Interviewer: The target is the chemotaxis protein CheE from Brevundimonas: MSPRAPSVAFVPRNRLSKILSSLNRKAFAEHVEAAEREVERIAPVLGASIEGDVQALIRLCRQDEADIFAQSREIGWLALKIVESARLARRHELADAAEGVWEMIDALSARGVWHTEALRVHVEALLALTSEAGIDPAQRQVISRELLRMRAAVGAKDS
The starting minibinder is: MSDLDSPDAIEVLLIALVFALDRTEPLTEDDAEDIAEAILEAYPDDDDARRVARRVLFRARYRR

Here is the predicted structure of the unmutated complex.
Amino acid sequence: MSPRAPSVAFVPRNRLSKILSSLNRKAFAEHVEAAEREVERIAPVLGASIEGDVQALIRLCRQDEADIFAQSREIGWLALKIVESARLARRHELADAAEGVWEMIDALSARGVWHTEALRVHVEALLALTSEAGIDPAQRQVISRELLRMRAAVGAKDS
Amino acid sequence: MSDLDSPDAIEVLLIALVFALDRTEPLTEDDAEDIAEAILEAYPDDDDARRVARRVLFRARYRR
Repeated sequence: MSPRAPSVAFVPRNRLSKILSSLNRKAFAEHVEAAEREVERIAPVLGASIEGDVQALIRLCRQDEADIFAQSREIGWLALKIVESARLARRHELADAAEGVWEMIDALSARGVWHTEALRVHVEALLALTSEAGIDPAQRQVISRELLRMRAAVGAKDS
Repeated sequence: MSDLDSPDAIEVLLIALVFALDRTEPLTEDDAEDIAEAILEAYPDDDDARRVARRVLFRARYRR
């Protein structure tokens, strides 16, 4: 029995397949195939999309603290778009950094936690990680770990 | 399914599935809640699945 197969598996995977099939009347396997085709279709534009979204996010986060705070929902939305694009592009450290930005935005609504300087550090790390040619894999992992440590220290990590 | 070897494999699959669905017919808040609940029931101790479920709800409520 696999560690990921829960002892209460009587519902989980079958229920998700049932819901997806009822929404679009497709078998779950067909939804998986459609999703794989969609990823292949958008793959050529993922890099440009990521760059554009990162640039927009940087512009928002280089403003004064009050303006950043006022636009926190847009910052969170951009961060989520970058997470999704980066995961699909298999750029995991970039996705981790963008998720960190989103987590800090979410921490405001969930726990009343806001740290502008930690946010700015995450966004600068995003910028650095966007250029794959400039950072080797070991350094990308160090950046990811240090960002996580920072979020934990300021109380923004949800776990 | 067992051969998604990336540490984020469940997350990638779920993102792609939700993305494909949203392109053909935008999810209502009720549909998004059903999907998010089903994800959480399917993978209750998986941080990647939890993050995807929250994103599904955010997409349905925040824009469009």

Designer: All structures and binding outcomes here are computer predictions, not measurements.

Interviewer: Does predicted binding get worse or better with Arg51Tyr in the binder?

Designer: Worse, most likely. An aromatic ring replaces a positive charge in helix 3, but neither version docks reliably, so contacts can't explain the drop.

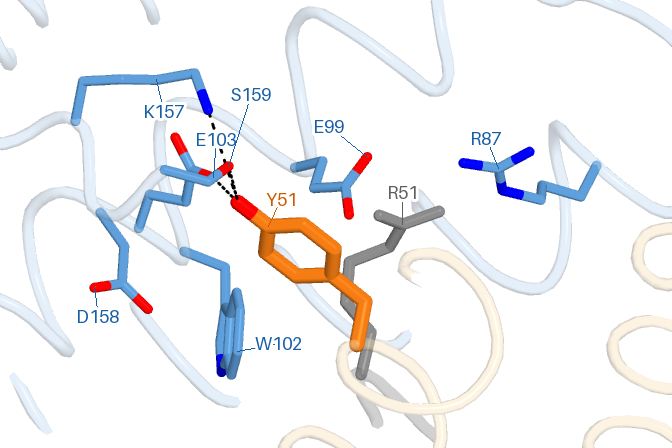
Arg51Tyr near target Arg87, Glu99 and Trp102, with the old side chain gray, the new one orange and target residues blue. Only one of the repeated predictions is pictured each time, with dashes for its possible hydrogen bonds; the discussion ignores those that don't recur across predictions.

Interviewer: Does Tyr62Gln make it a weaker binder?

Designer: Not weaker, just equivalent in the prediction. This loop residue trades its ring for an amide, and the binder's placement remains uncertain.

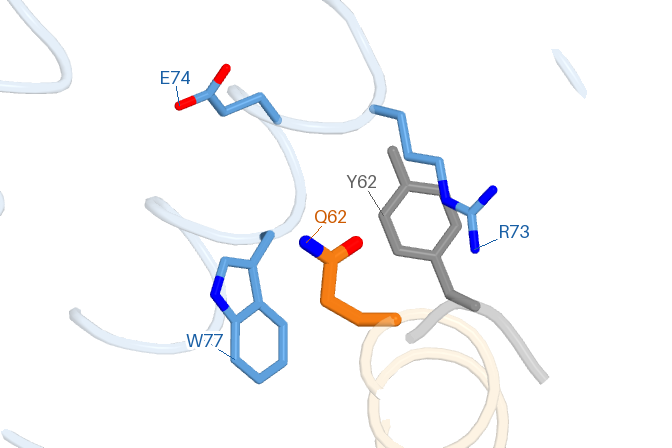
Tyr62Gln with target Arg73, Glu74 and Trp77.

Interviewer: Does Arg59Lys strengthen, weaken or preserve binding?

Designer: Preserves it, by this estimate. Helix 3 keeps its charge, but with neither version settling on the target, that says little.

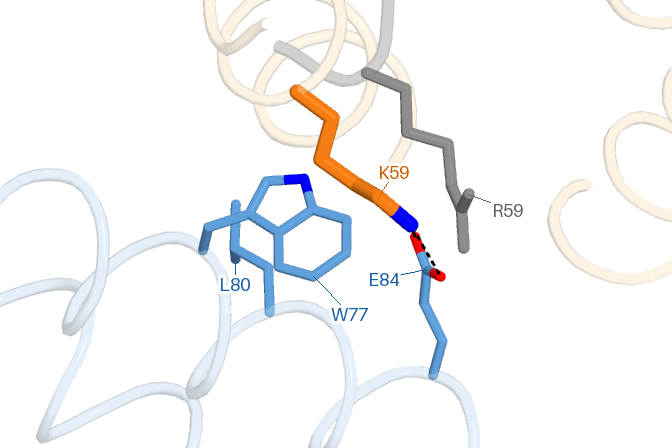
Arg59Lys with target Trp77, Leu80 and Glu84.

Interviewer: What's the outcome of Phe19Leu?

Designer: A large predicted improvement, and this candidate becomes the incumbent. The binder now takes a definite position, with Leu19 in helix 1 brushing the target's Glu38, Ile42, Glu84 and Leu88. Those contacts are light, so I infer that leucine fits where the bulkier ring got in the way.

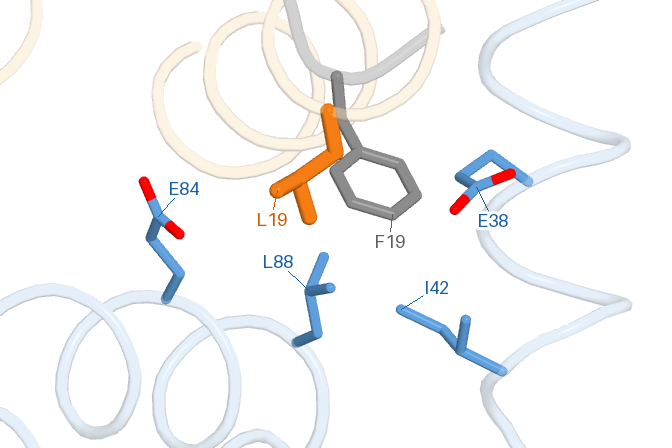
Phe19Leu with target Glu38, Ile42, Glu84 and Leu88.

Interviewer: Is binding worse or better with Arg64Lys?

Designer: Most likely neither. Both positive side chains at the binder's tail only graze target Trp77, so the incumbent stays.

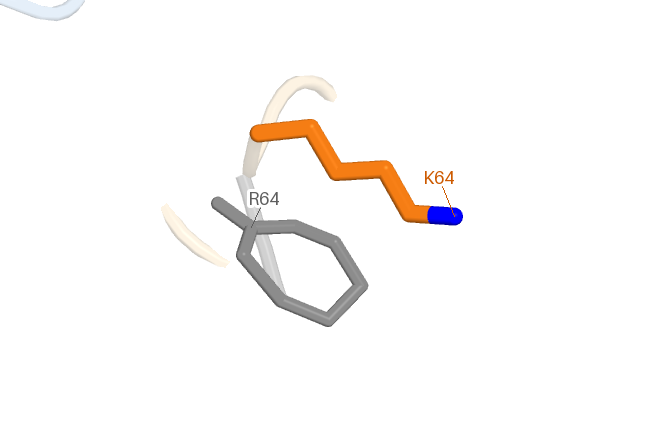
Arg64Lys, with the old binder overlaid on the new pose and no target residue close enough to draw.

Interviewer: Would Asp34His weaken it?

Designer: No, it's predicted to be equivalent. Asp34 in helix 2 lightly meets target Ile19, whereas histidine finds no lasting partner and the binder shifts. That contact seems dispensable.

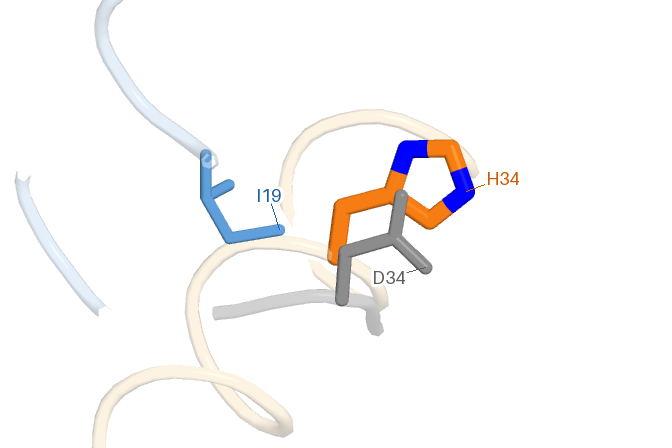
Asp34His with target Ile19.

Interviewer: What's your best estimate for Phe58Trp?

Designer: It strengthens predicted binding, giving a new incumbent. Phe58 in helix 3 rests against the target's Gly76, Trp77 and Trp102. Tryptophan keeps those contacts and also reaches Leu80 and Asp106, so its larger ring probably fills this mostly nonpolar patch better.

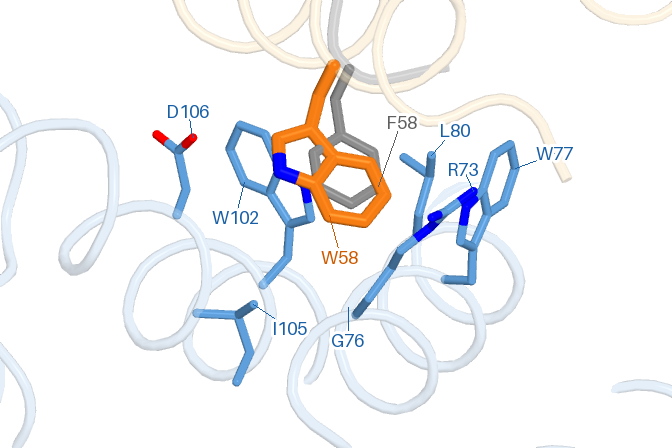
Phe58Trp with target Gly76, Trp77, Leu80, Trp102 and Asp106.

Interviewer: What comes of Glu41Arg?

Designer: A reduction in predicted binding. Glu41 in helix 2 forms a salt bridge with target Arg15, while arginine holds no stable contact. The binder moves, and its Asp34 leaves target Ile19. Replacing attraction with repulsion is the likely cause.

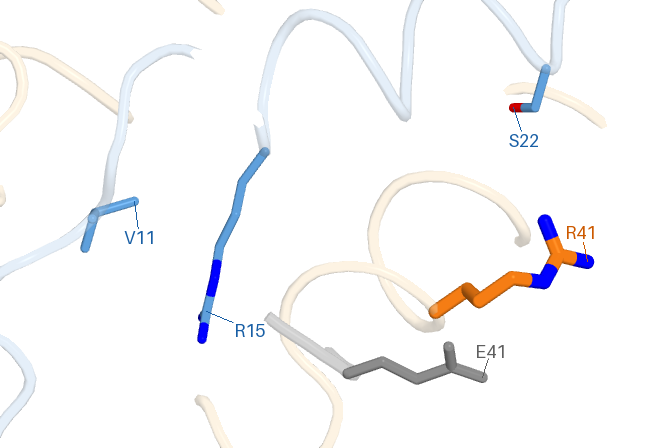
Glu41Arg with target Val11, Arg15 and Ser22.

Interviewer: Does binding get worse or better with Arg54Val?

Designer: Most likely neither. Arg54 in helix 3 lies against target Trp102 and makes salt bridges with Asp106 and Asp158. Valine keeps only the Trp102 contact, but binder Trp58 gains a hydrogen bond to target Asp106, which may compensate. The incumbent keeps arginine.

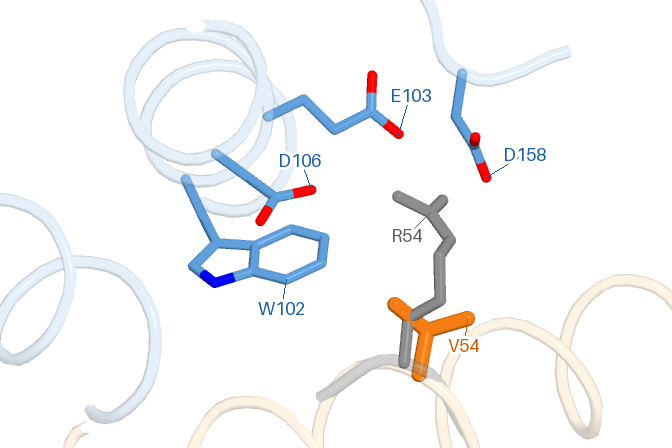
Arg54Val with target Trp102, Asp106 and Asp158.

Interviewer: Is the Val12Ile candidate weaker?

Designer: It's modelled as equivalent. Val12 in helix 1 skims target Arg87 and Leu88, while the longer isoleucine leans on Arg90. As the binder shifts, its Ala20 meets target Ala35 and its Asp34 loses target Ile19, apparently an even trade.

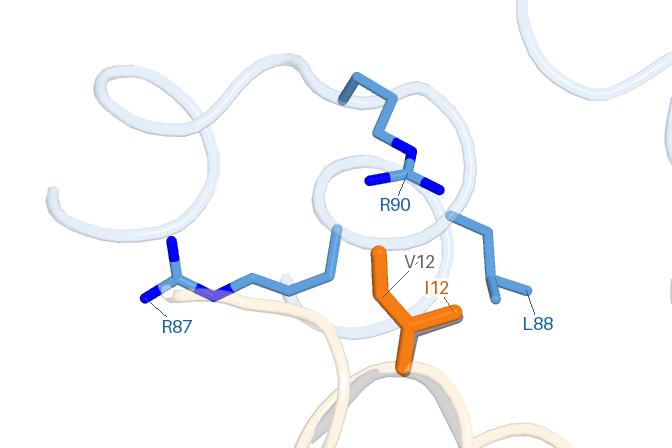
Val12Ile with target Arg87, Leu88 and Arg90.

Interviewer: Does Leu21Ser strengthen, weaken or preserve binding?

Designer: Weakens it, by this estimate. Leu21 in helix 1 has glancing contacts with target Leu20, Asn24 and His31, which the small, polar serine loses. Leucine may also support the binder's own fold.

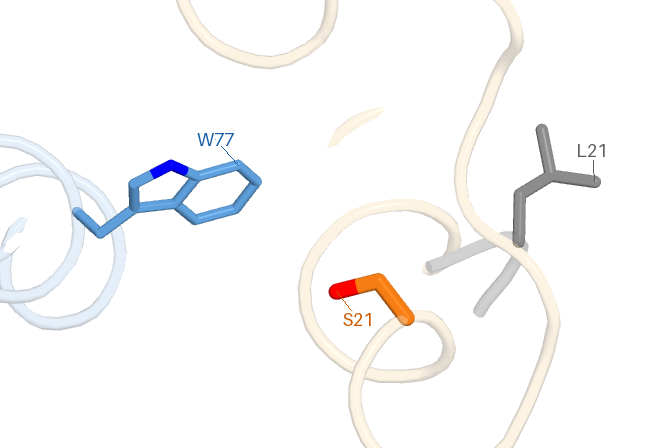
Leu21Ser with target Trp77, the old binder overlaid on the new pose.

Interviewer: What's the outcome of Glu25Gln?

Designer: No meaningful predicted shift. Either side chain in this loop just reaches target Leu23 and Asn24, so the charge seems unimportant. Elsewhere, binder Met1 gains contact with target Glu36, and binder Asp34 loses target Ile19.

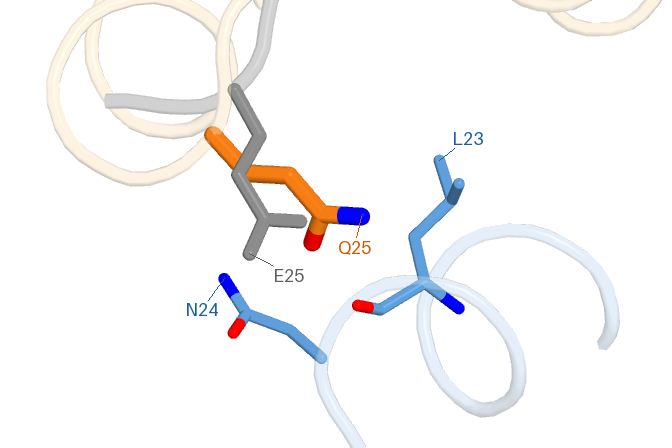
Glu25Gln with target Leu23 and Asn24.

Interviewer: Worse or better with Ile35Pro?

Designer: Much worse, most likely. Ile35 in helix 2 sits lightly against target Leu16, Ile19 and Leu23, and proline keeps none of that. The binder shifts, its Asp31 and Asp34 lose their contacts, and its Glu41 parts from target Arg15. Proline lacks the backbone hydrogen a helix needs, so distortion could explain such widespread losses.

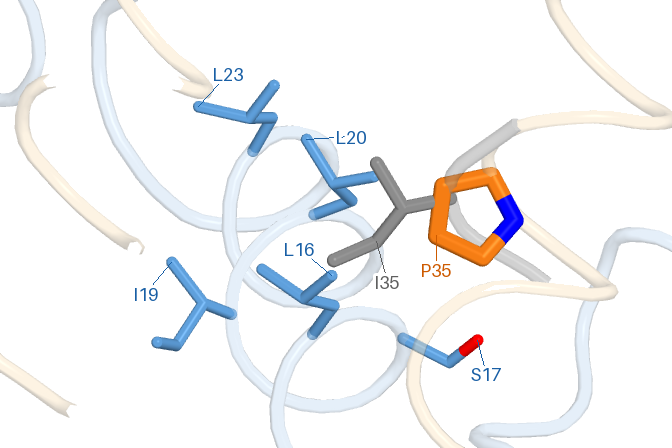
Ile35Pro with target Leu16, Ile19 and Leu23.

Interviewer: Does Arg59Met make a weaker binder?

Designer: Yes, far weaker in the prediction. In the incumbent, Arg59 lies along target Trp77 and Leu80 and forms a salt bridge with Glu84. With uncharged methionine, the binder no longer docks reliably, suggesting that the charge matters. Lysine's neutral result fits that, though it comes from an unsettled design.

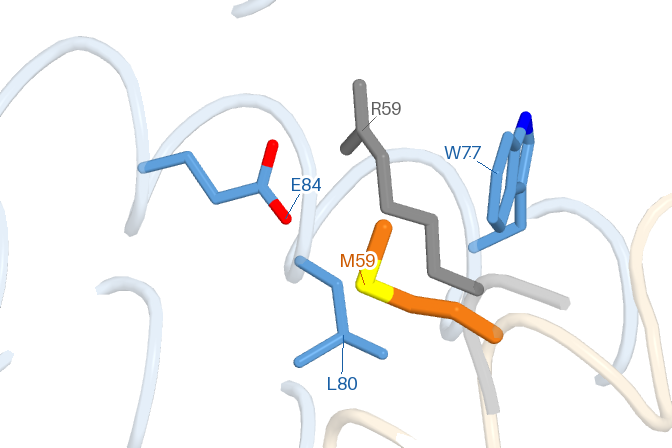
Arg59Met with target Trp77, Leu80 and Glu84.

Interviewer: What's your estimate for Ile15Met?

Designer: It greatly weakens predicted binding. Ile15 in helix 1 nestles against target Glu84, Arg87 and Leu88, and with methionine the placement becomes uncertain. Both are hydrophobic, so isoleucine's compact, branched shape may be what suits this spot.

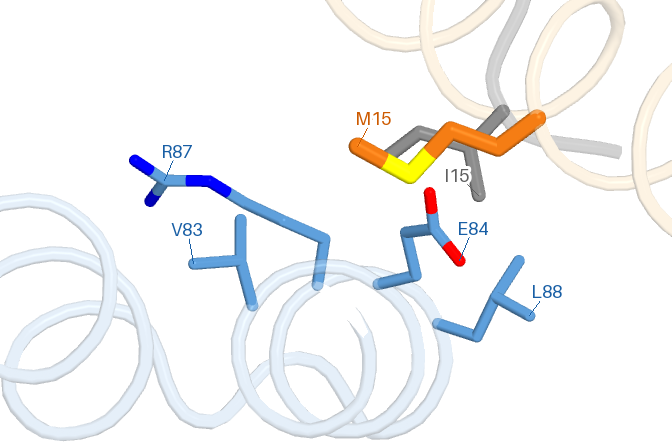
Ile15Met with target Glu84, Arg87 and Leu88.

Interviewer: And the outcome of Glu25Asp?

Designer: No real change is predicted. The shorter side chain drops the faint contacts with target Leu23 and Asn24. Binder Leu13 gains target Val32, while binder Asp34 loses target Ile19 and binder Arg54 loses its bridge to target Asp158. As with glutamine, the position looks tolerant.

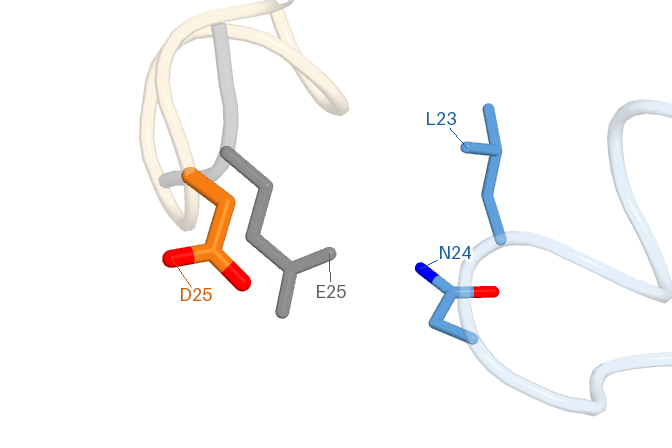
Glu25Asp with target Leu23 and Asn24.

Interviewer: Does binding get worse or better with Ala60Gly?

Designer: Much better, most likely, so this becomes the incumbent. Neither residue at this helix 3 position has a stable target contact, and neighbouring Arg59 loses its contact with target Leu80. The contacts don't explain the gain. Glycine might let the helix end adjust, but that is speculation.

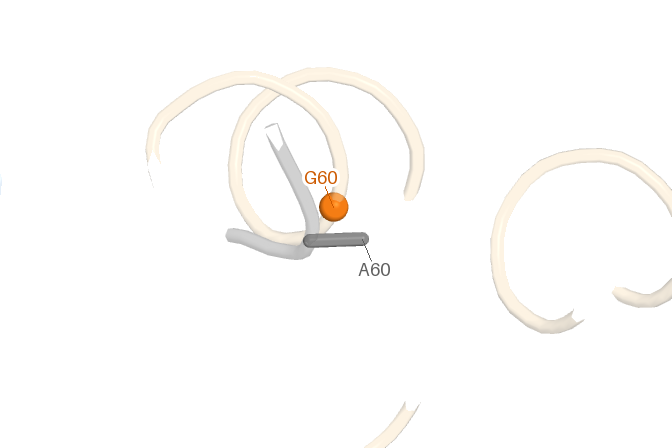
Ala60Gly, with no target residue close enough to draw.

Interviewer: Would Pro7Ser weaken it?

Designer: No, predicted binding is equivalent. Neither loop residue engages the target consistently, and binder Asp8 loses target His92 at no apparent cost. The incumbent stays.

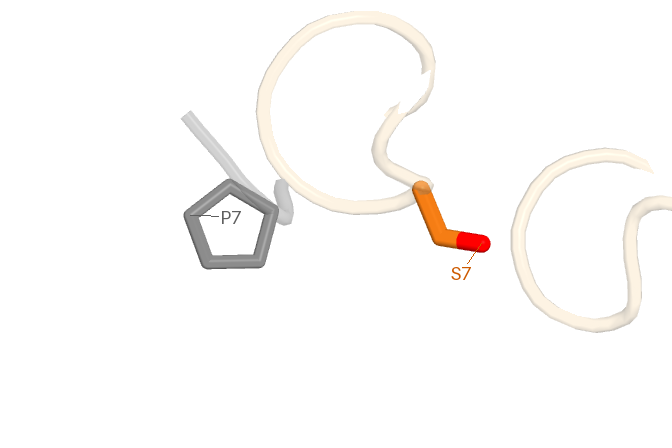
Pro7Ser, with the old binder overlaid on the new pose and no target residue close enough to draw.

Interviewer: Which design is best overall?

Designer: The one carrying Phe19Leu, Phe58Trp and Ala60Gly, predicted to bind far better than the start and with a well-defined interface: MSDLDSPDAIEVLLIALVLALDRTEPLTEDDAEDIAEAILEAYPDDDDARRVARRVLWRGRYRR

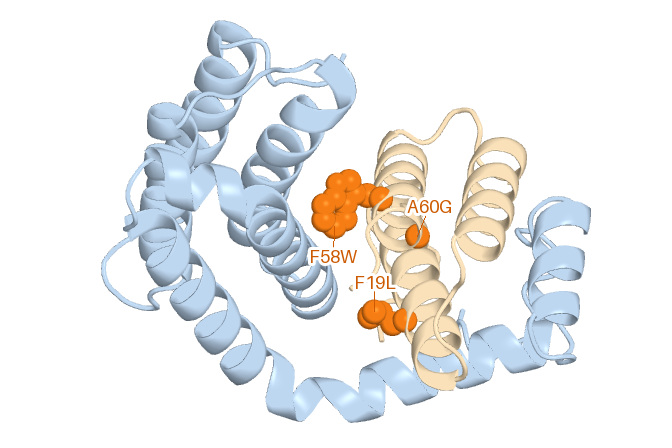
The final complex, with the target pale blue, the binder pale orange and the changed side chains as orange spheres.

Interviewer: What does this target want from a binder?

Designer: In helix 3, the predictions favor a large aromatic, Trp58, against the target's Trp77, Leu80 and Trp102, and a positive Arg59 facing its Glu84. Binder Arg51 and Arg55 pair with target Glu99, and Arg64 with target Glu74, though their individual worth is unclear. Arg54's salt bridges appear replaceable. Glycine is favored at 60, for reasons unknown.

In helix 1, they favor branched hydrophobic side chains: Ile15 and Leu19 near target Leu88, and Leu21 near target Leu20. In helix 2, they favor Ile35 beside target Leu23 and an acidic Glu41 near target Arg15, which binder Glu37 bridges in the final model.

They disfavor phenylalanine at 19, methionine at 15 or 59, serine at 21, proline at 35, arginine at 41 and, on thinner evidence, tyrosine at 51. Binder positions 7, 12, 25, 34 and 64 tolerate the mutations tried.